Minibinder design against a Klebsiella caspase family protein

Target, a caspase family protein from Klebsiella (possibly one domain of it): EKRVALVIGNANYASTPALANPRNDAEDIAALLRELGFEVLLELDIDKRGMDLAFARFARAAQDADAALFYYAGHGIQREGRNFLMPV

Starting binder: QSKFSYLKNVKGVDLNGDGEDDVIELRFKAYTDKEAFSEVLSKEETDKIFALLEKPIEENKNEPEPEPFKDANGNIVEPKPQVKIYLLQ

The two are predicted to dock like this:
Amino acid sequence: EKRVALVIGNANYASTPALANPRNDAEDIAALLRELGFEVLLELDIDKRGMDLAFARFARAAQDADAALFYYAGHGIQREGRNFLMPV
Amino acid sequence: QSKFSYLKNVKGVDLNGDGEDDVIELRFKAYTDKEAFSEVLSKEETDKIFALLEKPIEENKNEPEPEPFKDANGNIVEPKPQVKIYLLQ
């Protein structure tokens, strides 16, 4: 059984209020997921290009996975039923 | 073909109309509740994961307030701190 996860913690925003917790929370969830046997791609304070690359790596790792998990802590926007994540 | 091929449906969006993608839209087919997690992972593993999700996200109080984020029409868009966890199966 192959388990993969992408874990993103974005805290150090310039254009929106910076957040206190997401880096530490992401590190905590990544550590737990690794203990549970997940191959974890952990990203902290990544910009748009970094998030694009992270999702591409995640998609490749997930191709033959039995379970794939995505965790995000950071700013988001909900608008007309659509959900958007904000890069740093 | 990958059983998670819908991960390719994650796309950048130019929300403020400046010609550069600013945000990433989630279009995942995913489960977000404990019961669905427990069917893929054990209940014990699921309980551990969800226990970590109970932490609130806080803004730094002593930072200068940044300029509001605006969409292409000049409307103020208020981002909010969020935690999202998605089980893709």

All structures and binding outcomes here are computational predictions, not assay measurements.

1. V13->E + Y31->F, both in binder loops, was predicted to be neutral. E13 kept valine's contact with target F84 and added a salt bridge to target R82, but binder D21 lost its bridge to target K48, possibly offsetting the gain. Neither side chain at position 31 engaged the target consistently. The starting design remained the parent.

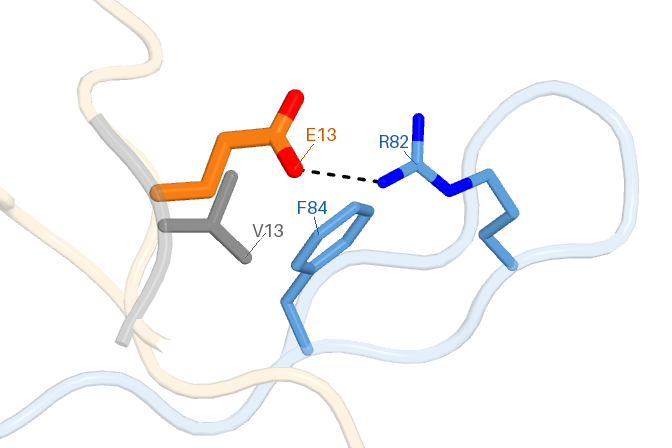
V13->E near target R82 and F84, with the old side chain gray, the new one orange and target residues blue. Throughout, dashed lines are the polar contacts of just the one model drawn; a bond that most other predictions lack is treated as absent in the text.

2. V10->P + I85->L was predicted to stabilize the complex and became the parent. Loop residue P10 lay against target F55, as valine had, and L85, in the binder's third strand, retained contact with target L69 and Y71. Proline may have stiffened the loop, or leucine may have fitted the hydrophobic surface better, but their contributions could not be separated.

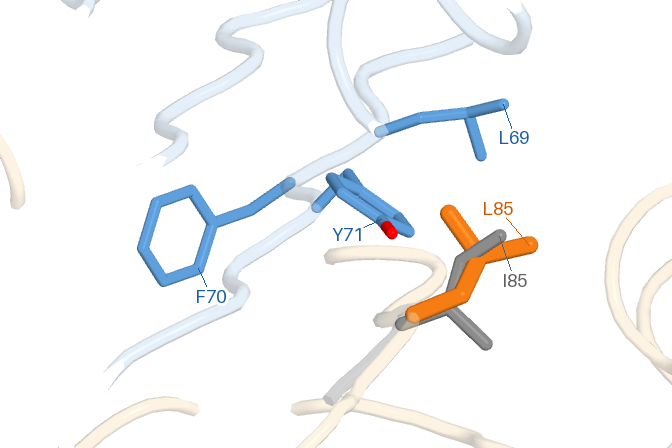
I85->L beside target L69, F70 and Y71.

3. I24->K + E59->T was predicted to be strongly deleterious and was dropped. In a binder loop, K24 preserved isoleucine's contacts with target K48 and M51 and its backbone hydrogen bond to target L85, adding a salt bridge to target D52. A charge beside K48 and the nonpolar M51 may have cost more than that bridge returned. In the second helix, T59 gave up glutamate's contact with target N21, though it also removed a like charge near target D25.

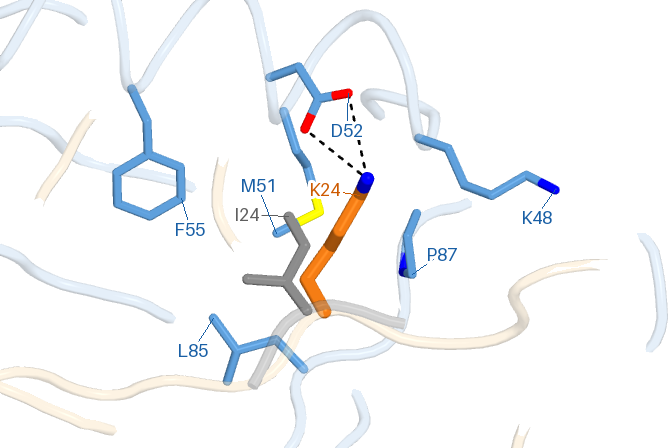
I24->K among target K48, M51, D52, F55, L85 and P87.

4. K80->L + L85->I, both in the third strand, was predicted to destabilize the complex, so the parent stood. Position 80 held target G76 through a backbone hydrogen bond with either side chain. The restored I85 touched target Y71 but missed L69. Isoleucine had reached L69 in the starting design, however, so this was only a tentative explanation.

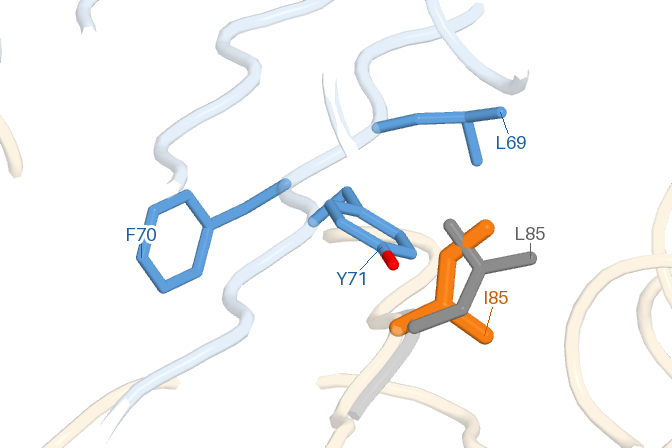
L85->I beside target L69, F70 and Y71.

5. P79->D + Y86->F was predicted to destabilize the complex greatly and was discarded. Loop residue P79 had rested against target I77 and M86; aspartate lost I77 and formed a hydrogen bond to target H75. Placing a carboxylate on this nonpolar patch was a plausible cost. Strand residue F86 kept tyrosine's packing and backbone hydrogen bond with target F70, although the missing hydroxyl could also have mattered.

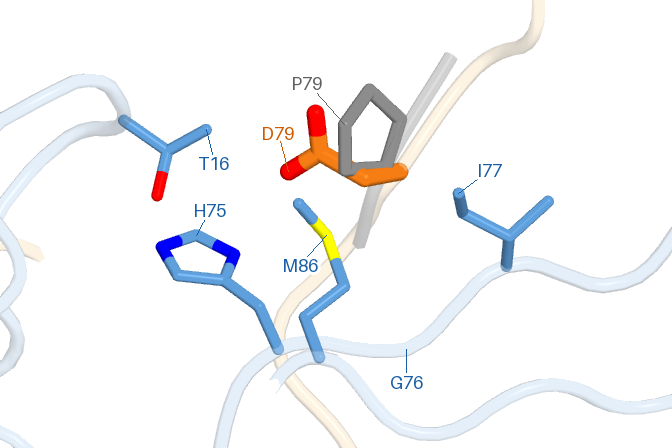
P79->D with target T16, H75, G76, I77 and M86.

6. P10->V + L88->F was predicted to be deleterious and was not kept. V10 still met target F55. At the end of the third strand, F88 retained target F58 and A68 but lost leucine's contact with F70, suggesting that the rigid ring fitted less well. Binder S2 also came away from target Q63.

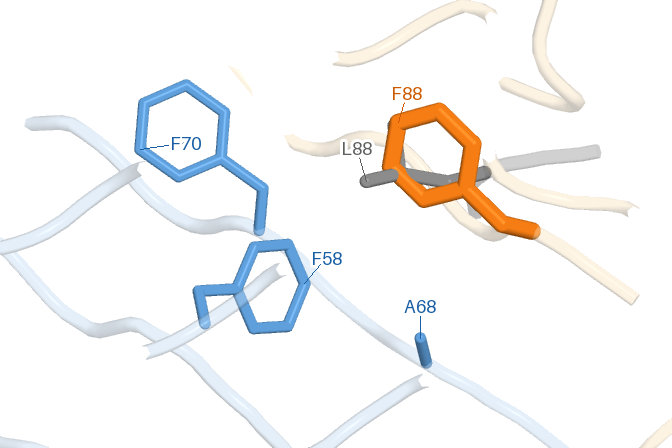
L88->F near target F58, A68 and F70.

7. For P10->V + V77->I, the predicted effect was destabilizing, and the parent was retained. In the binder's second strand, the larger side chain kept contact with target I77 and also reached target R79. V10 stayed on target F55, while binder S2 again lost target Q63. Both reversions to V10 had fared worse, hinting that proline helped, though neither was tested alone.

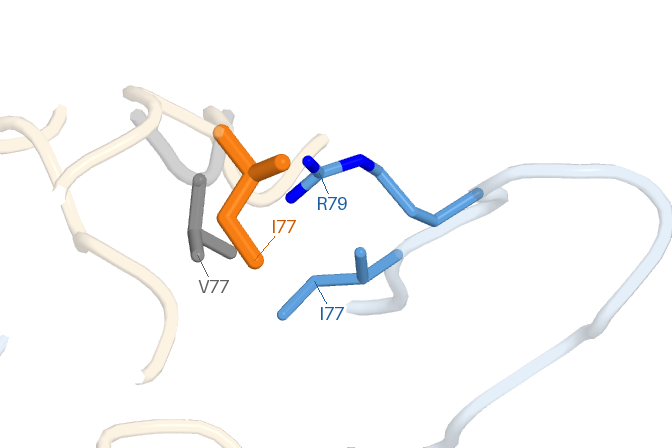
Binder V77->I next to target I77 and R79.

8. L52->V + Q82->D was predicted to be deleterious and was set aside. In the second helix, L52 had spanned target D28, I29 and L32, whereas valine reached only I29. Strand residue D82 kept the backbone hydrogen bond to target G74 but lost glutamine's contacts with target Y72 and G76. Shortening either side chain could have contributed.

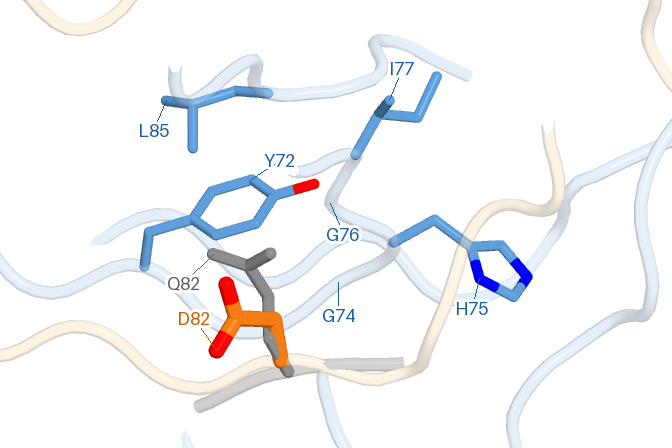
Q82->D with target Y72, G74, H75, G76, I77 and L85.

9. I24->M + Y86->N was predicted to destabilize the complex, leaving the parent in place. M24 kept isoleucine's contacts and extended to target D52 and P87. N86 preserved the backbone hydrogen bond to target F70 but had no ring to lay against it. That lost aromatic packing may have mattered, as may methionine's greater flexibility.

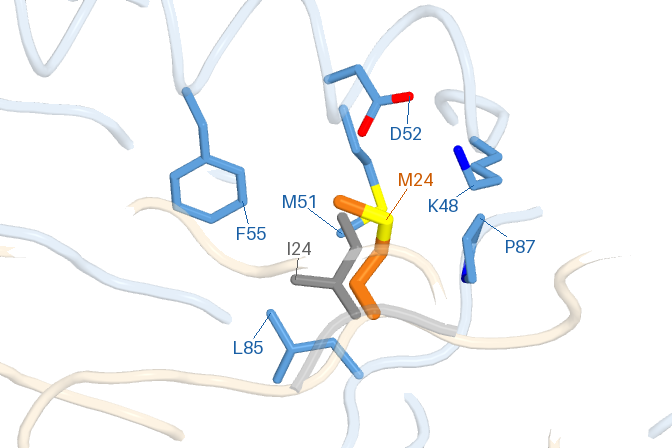
I24->M among target K48, M51, D52, F55, L85 and P87.

10. E78->S + P81->L was predicted to be neutral and was not carried forward. Loop residue E78 had only grazed target G76, and serine made no lasting contact. In the third strand, P81 had brushed target G74 and H75, while leucine settled against target L19 and G74. The added hydrophobic contact brought no evident net gain.

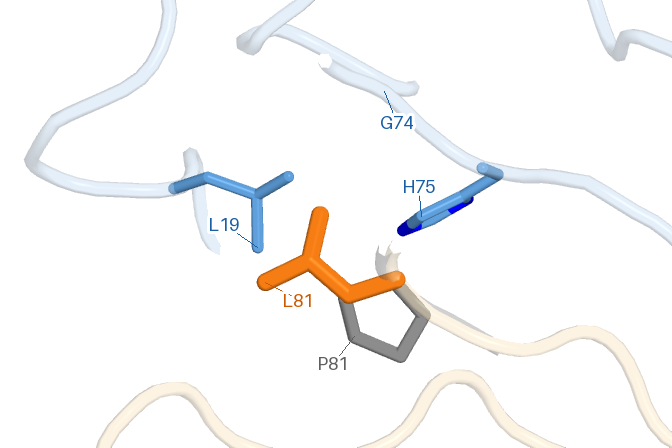
P81->L near target L19, G74 and H75.

11. S2->D + D21->N, both in loops, was predicted to be deleterious and was dropped. S2 had touched target Q63 and hydrogen-bonded to its backbone. Aspartate, which normally cannot donate a side-chain hydrogen bond, scarcely reached Q63, and nearby binder F4 lost target A68. Position 21 stayed marginal to target K48, so a disturbed N-terminus seemed the likelier cause.

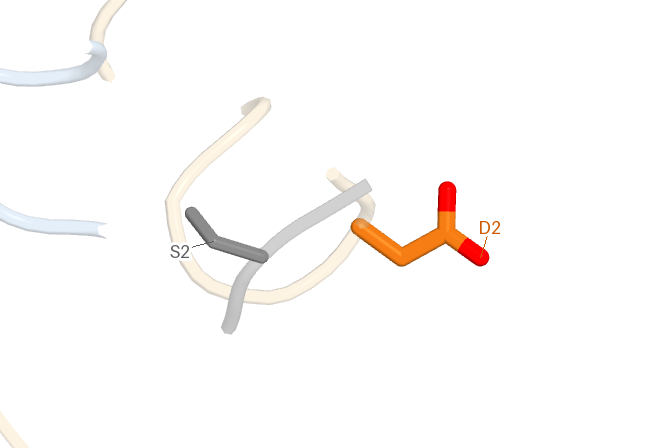
S2->D, with the old binder overlaid on the new pose and no target residue close enough to draw.

12. With I24->F + E63->F, the complex was predicted to be destabilized, and the parent stayed. F24 added target D52, F55 and P87 to isoleucine's contacts. Loop residue F63 spread from target L19, which glutamate had touched, across A20, N21 and P22. These gains did not explain the result, though binder S2 lost target Q63. Every replacement of I24 had fared worse, always alongside another change, suggesting a preference for a compact, branched side chain.

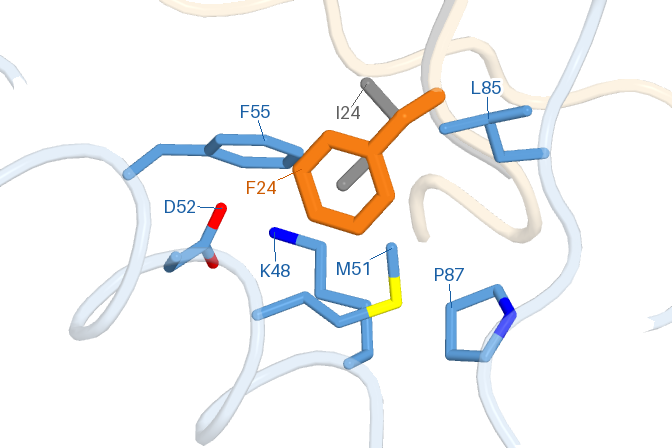
I24->F among target K48, M51, D52, F55, L85 and P87.

13. F4->Y + Q82->L was predicted to be deleterious and was not adopted. Loop residue Y4 met target A62 and A68 as phenylalanine had, though its hydroxyl may have suited these alanines poorly. L82 kept glutamine's contacts and added target Q78. Lost packing therefore could not account for both replacements of Q82; its amide, or the accompanying changes, may have mattered instead.

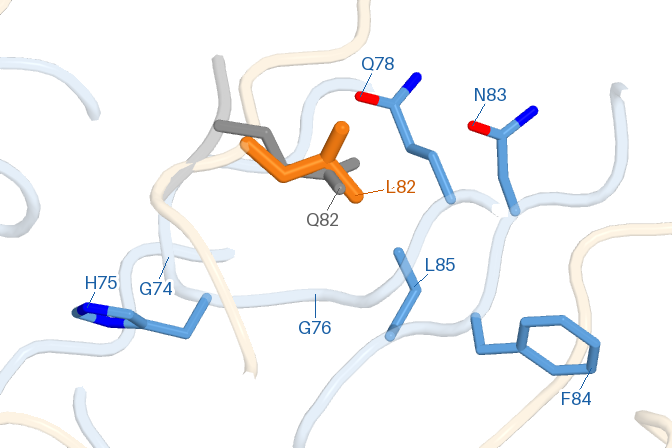
Q82->L with target G74, H75, G76, Q78, N83, F84 and L85.

14. P56->A + E65->K was predicted to be beneficial and became the parent. A56 touched target D25 as proline had, but alanine is generally better suited to a helix. Loop position 65 had no persistent target contact before or after. Between them, binder E63 gained a hydrogen bond to the backbone of target N21, and binder P64 reached target L19. Either change may have helped this segment settle.

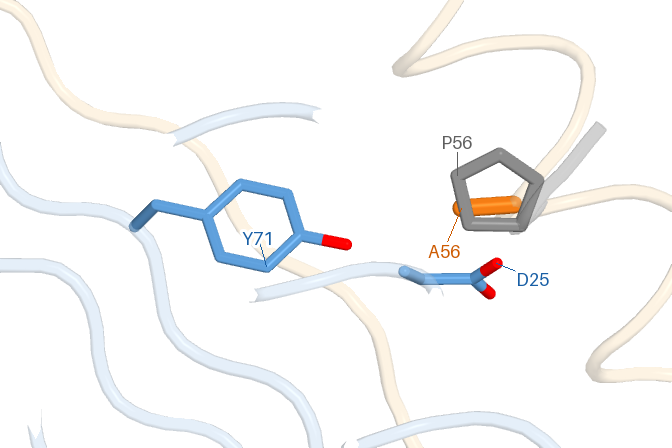
P56->A with target D25 and Y71.

15. The predicted effect of K8->E + F37->V was neutral, and the parent was unchanged. Loop position 8 touched target A59 with either charge. In the first helix, valine lost phenylalanine's contact with target L69, which was apparently dispensable or was offset by shifts elsewhere, such as binder L7 reaching target F55.

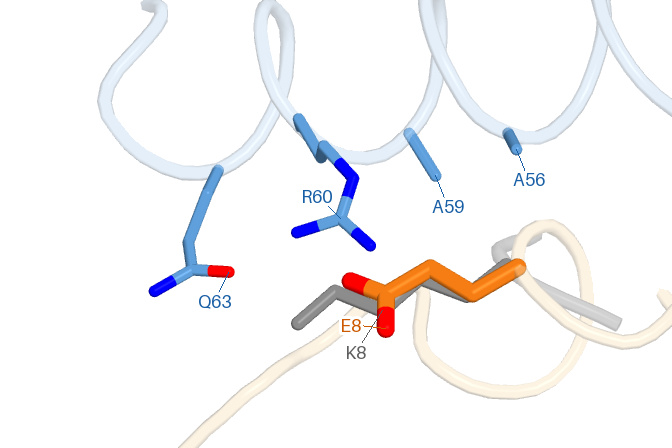
K8->E near target A56, A59, R60 and Q63.

16. S5->D + R27->D was predicted to stabilize the complex and was kept. Neither loop position contacted the target consistently before or after, and the only gain was binder L88 touching target F70, so contacts explained little. R27 had approached target R82 in some earlier variants, making reduced charge repulsion one possibility.

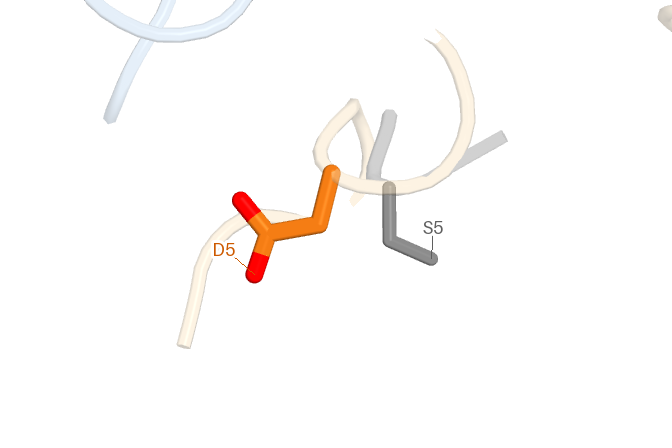
S5->D, with no target residue close enough to draw.

Variant 16 was the best overall, carrying S5->D + V10->P + R27->D + P56->A + E65->K + I85->L. It was predicted to bind far better than the starting design, with a confidently modelled interface.

Final binder: QSKFDYLKNPKGVDLNGDGEDDVIELDFKAYTDKEAFSEVLSKEETDKIFALLEKAIEENKNEPKPEPFKDANGNIVEPKPQVKLYLLQ

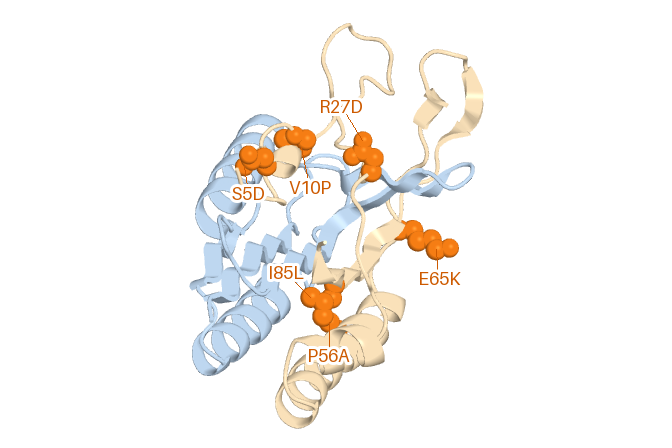
The final complex, with the target pale blue, the binder pale orange and side chains that differ from the start as orange spheres.

The predictions favored a binder whose third strand paired with the target backbone, through binder K80, Q82, K84, Y86 and L88 to target G76, G74, Y72, F70 and A68. Binder I24 and L26 added backbone bonds to target L85 and N83. Nonpolar side chains carried much of the rest: binder F4, L7 and P10 on the target helix bearing F55, F58 and A62, binder I49 and L52 on the helix bearing I29, L32 and L36, and binder P79 on target I77 and M86. Binder E25, E45 and D71 supplied salt bridges to target R82, R3 and R79.

Because changes came in pairs, preferences at single positions remained inferences. In the binder, the predictions favored proline at 10, isoleucine at 24, leucine at 52, 85 and 88, glutamine at 82, tyrosine at 86, a small hydrogen-bond donor at 2 and a helix-forming residue at 56. They argued most strongly against variants that put charge at the hydrophobic positions 24 and 79. They also disfavored shortening well-seated side chains, and gave no reason to add bulk merely to gain contacts.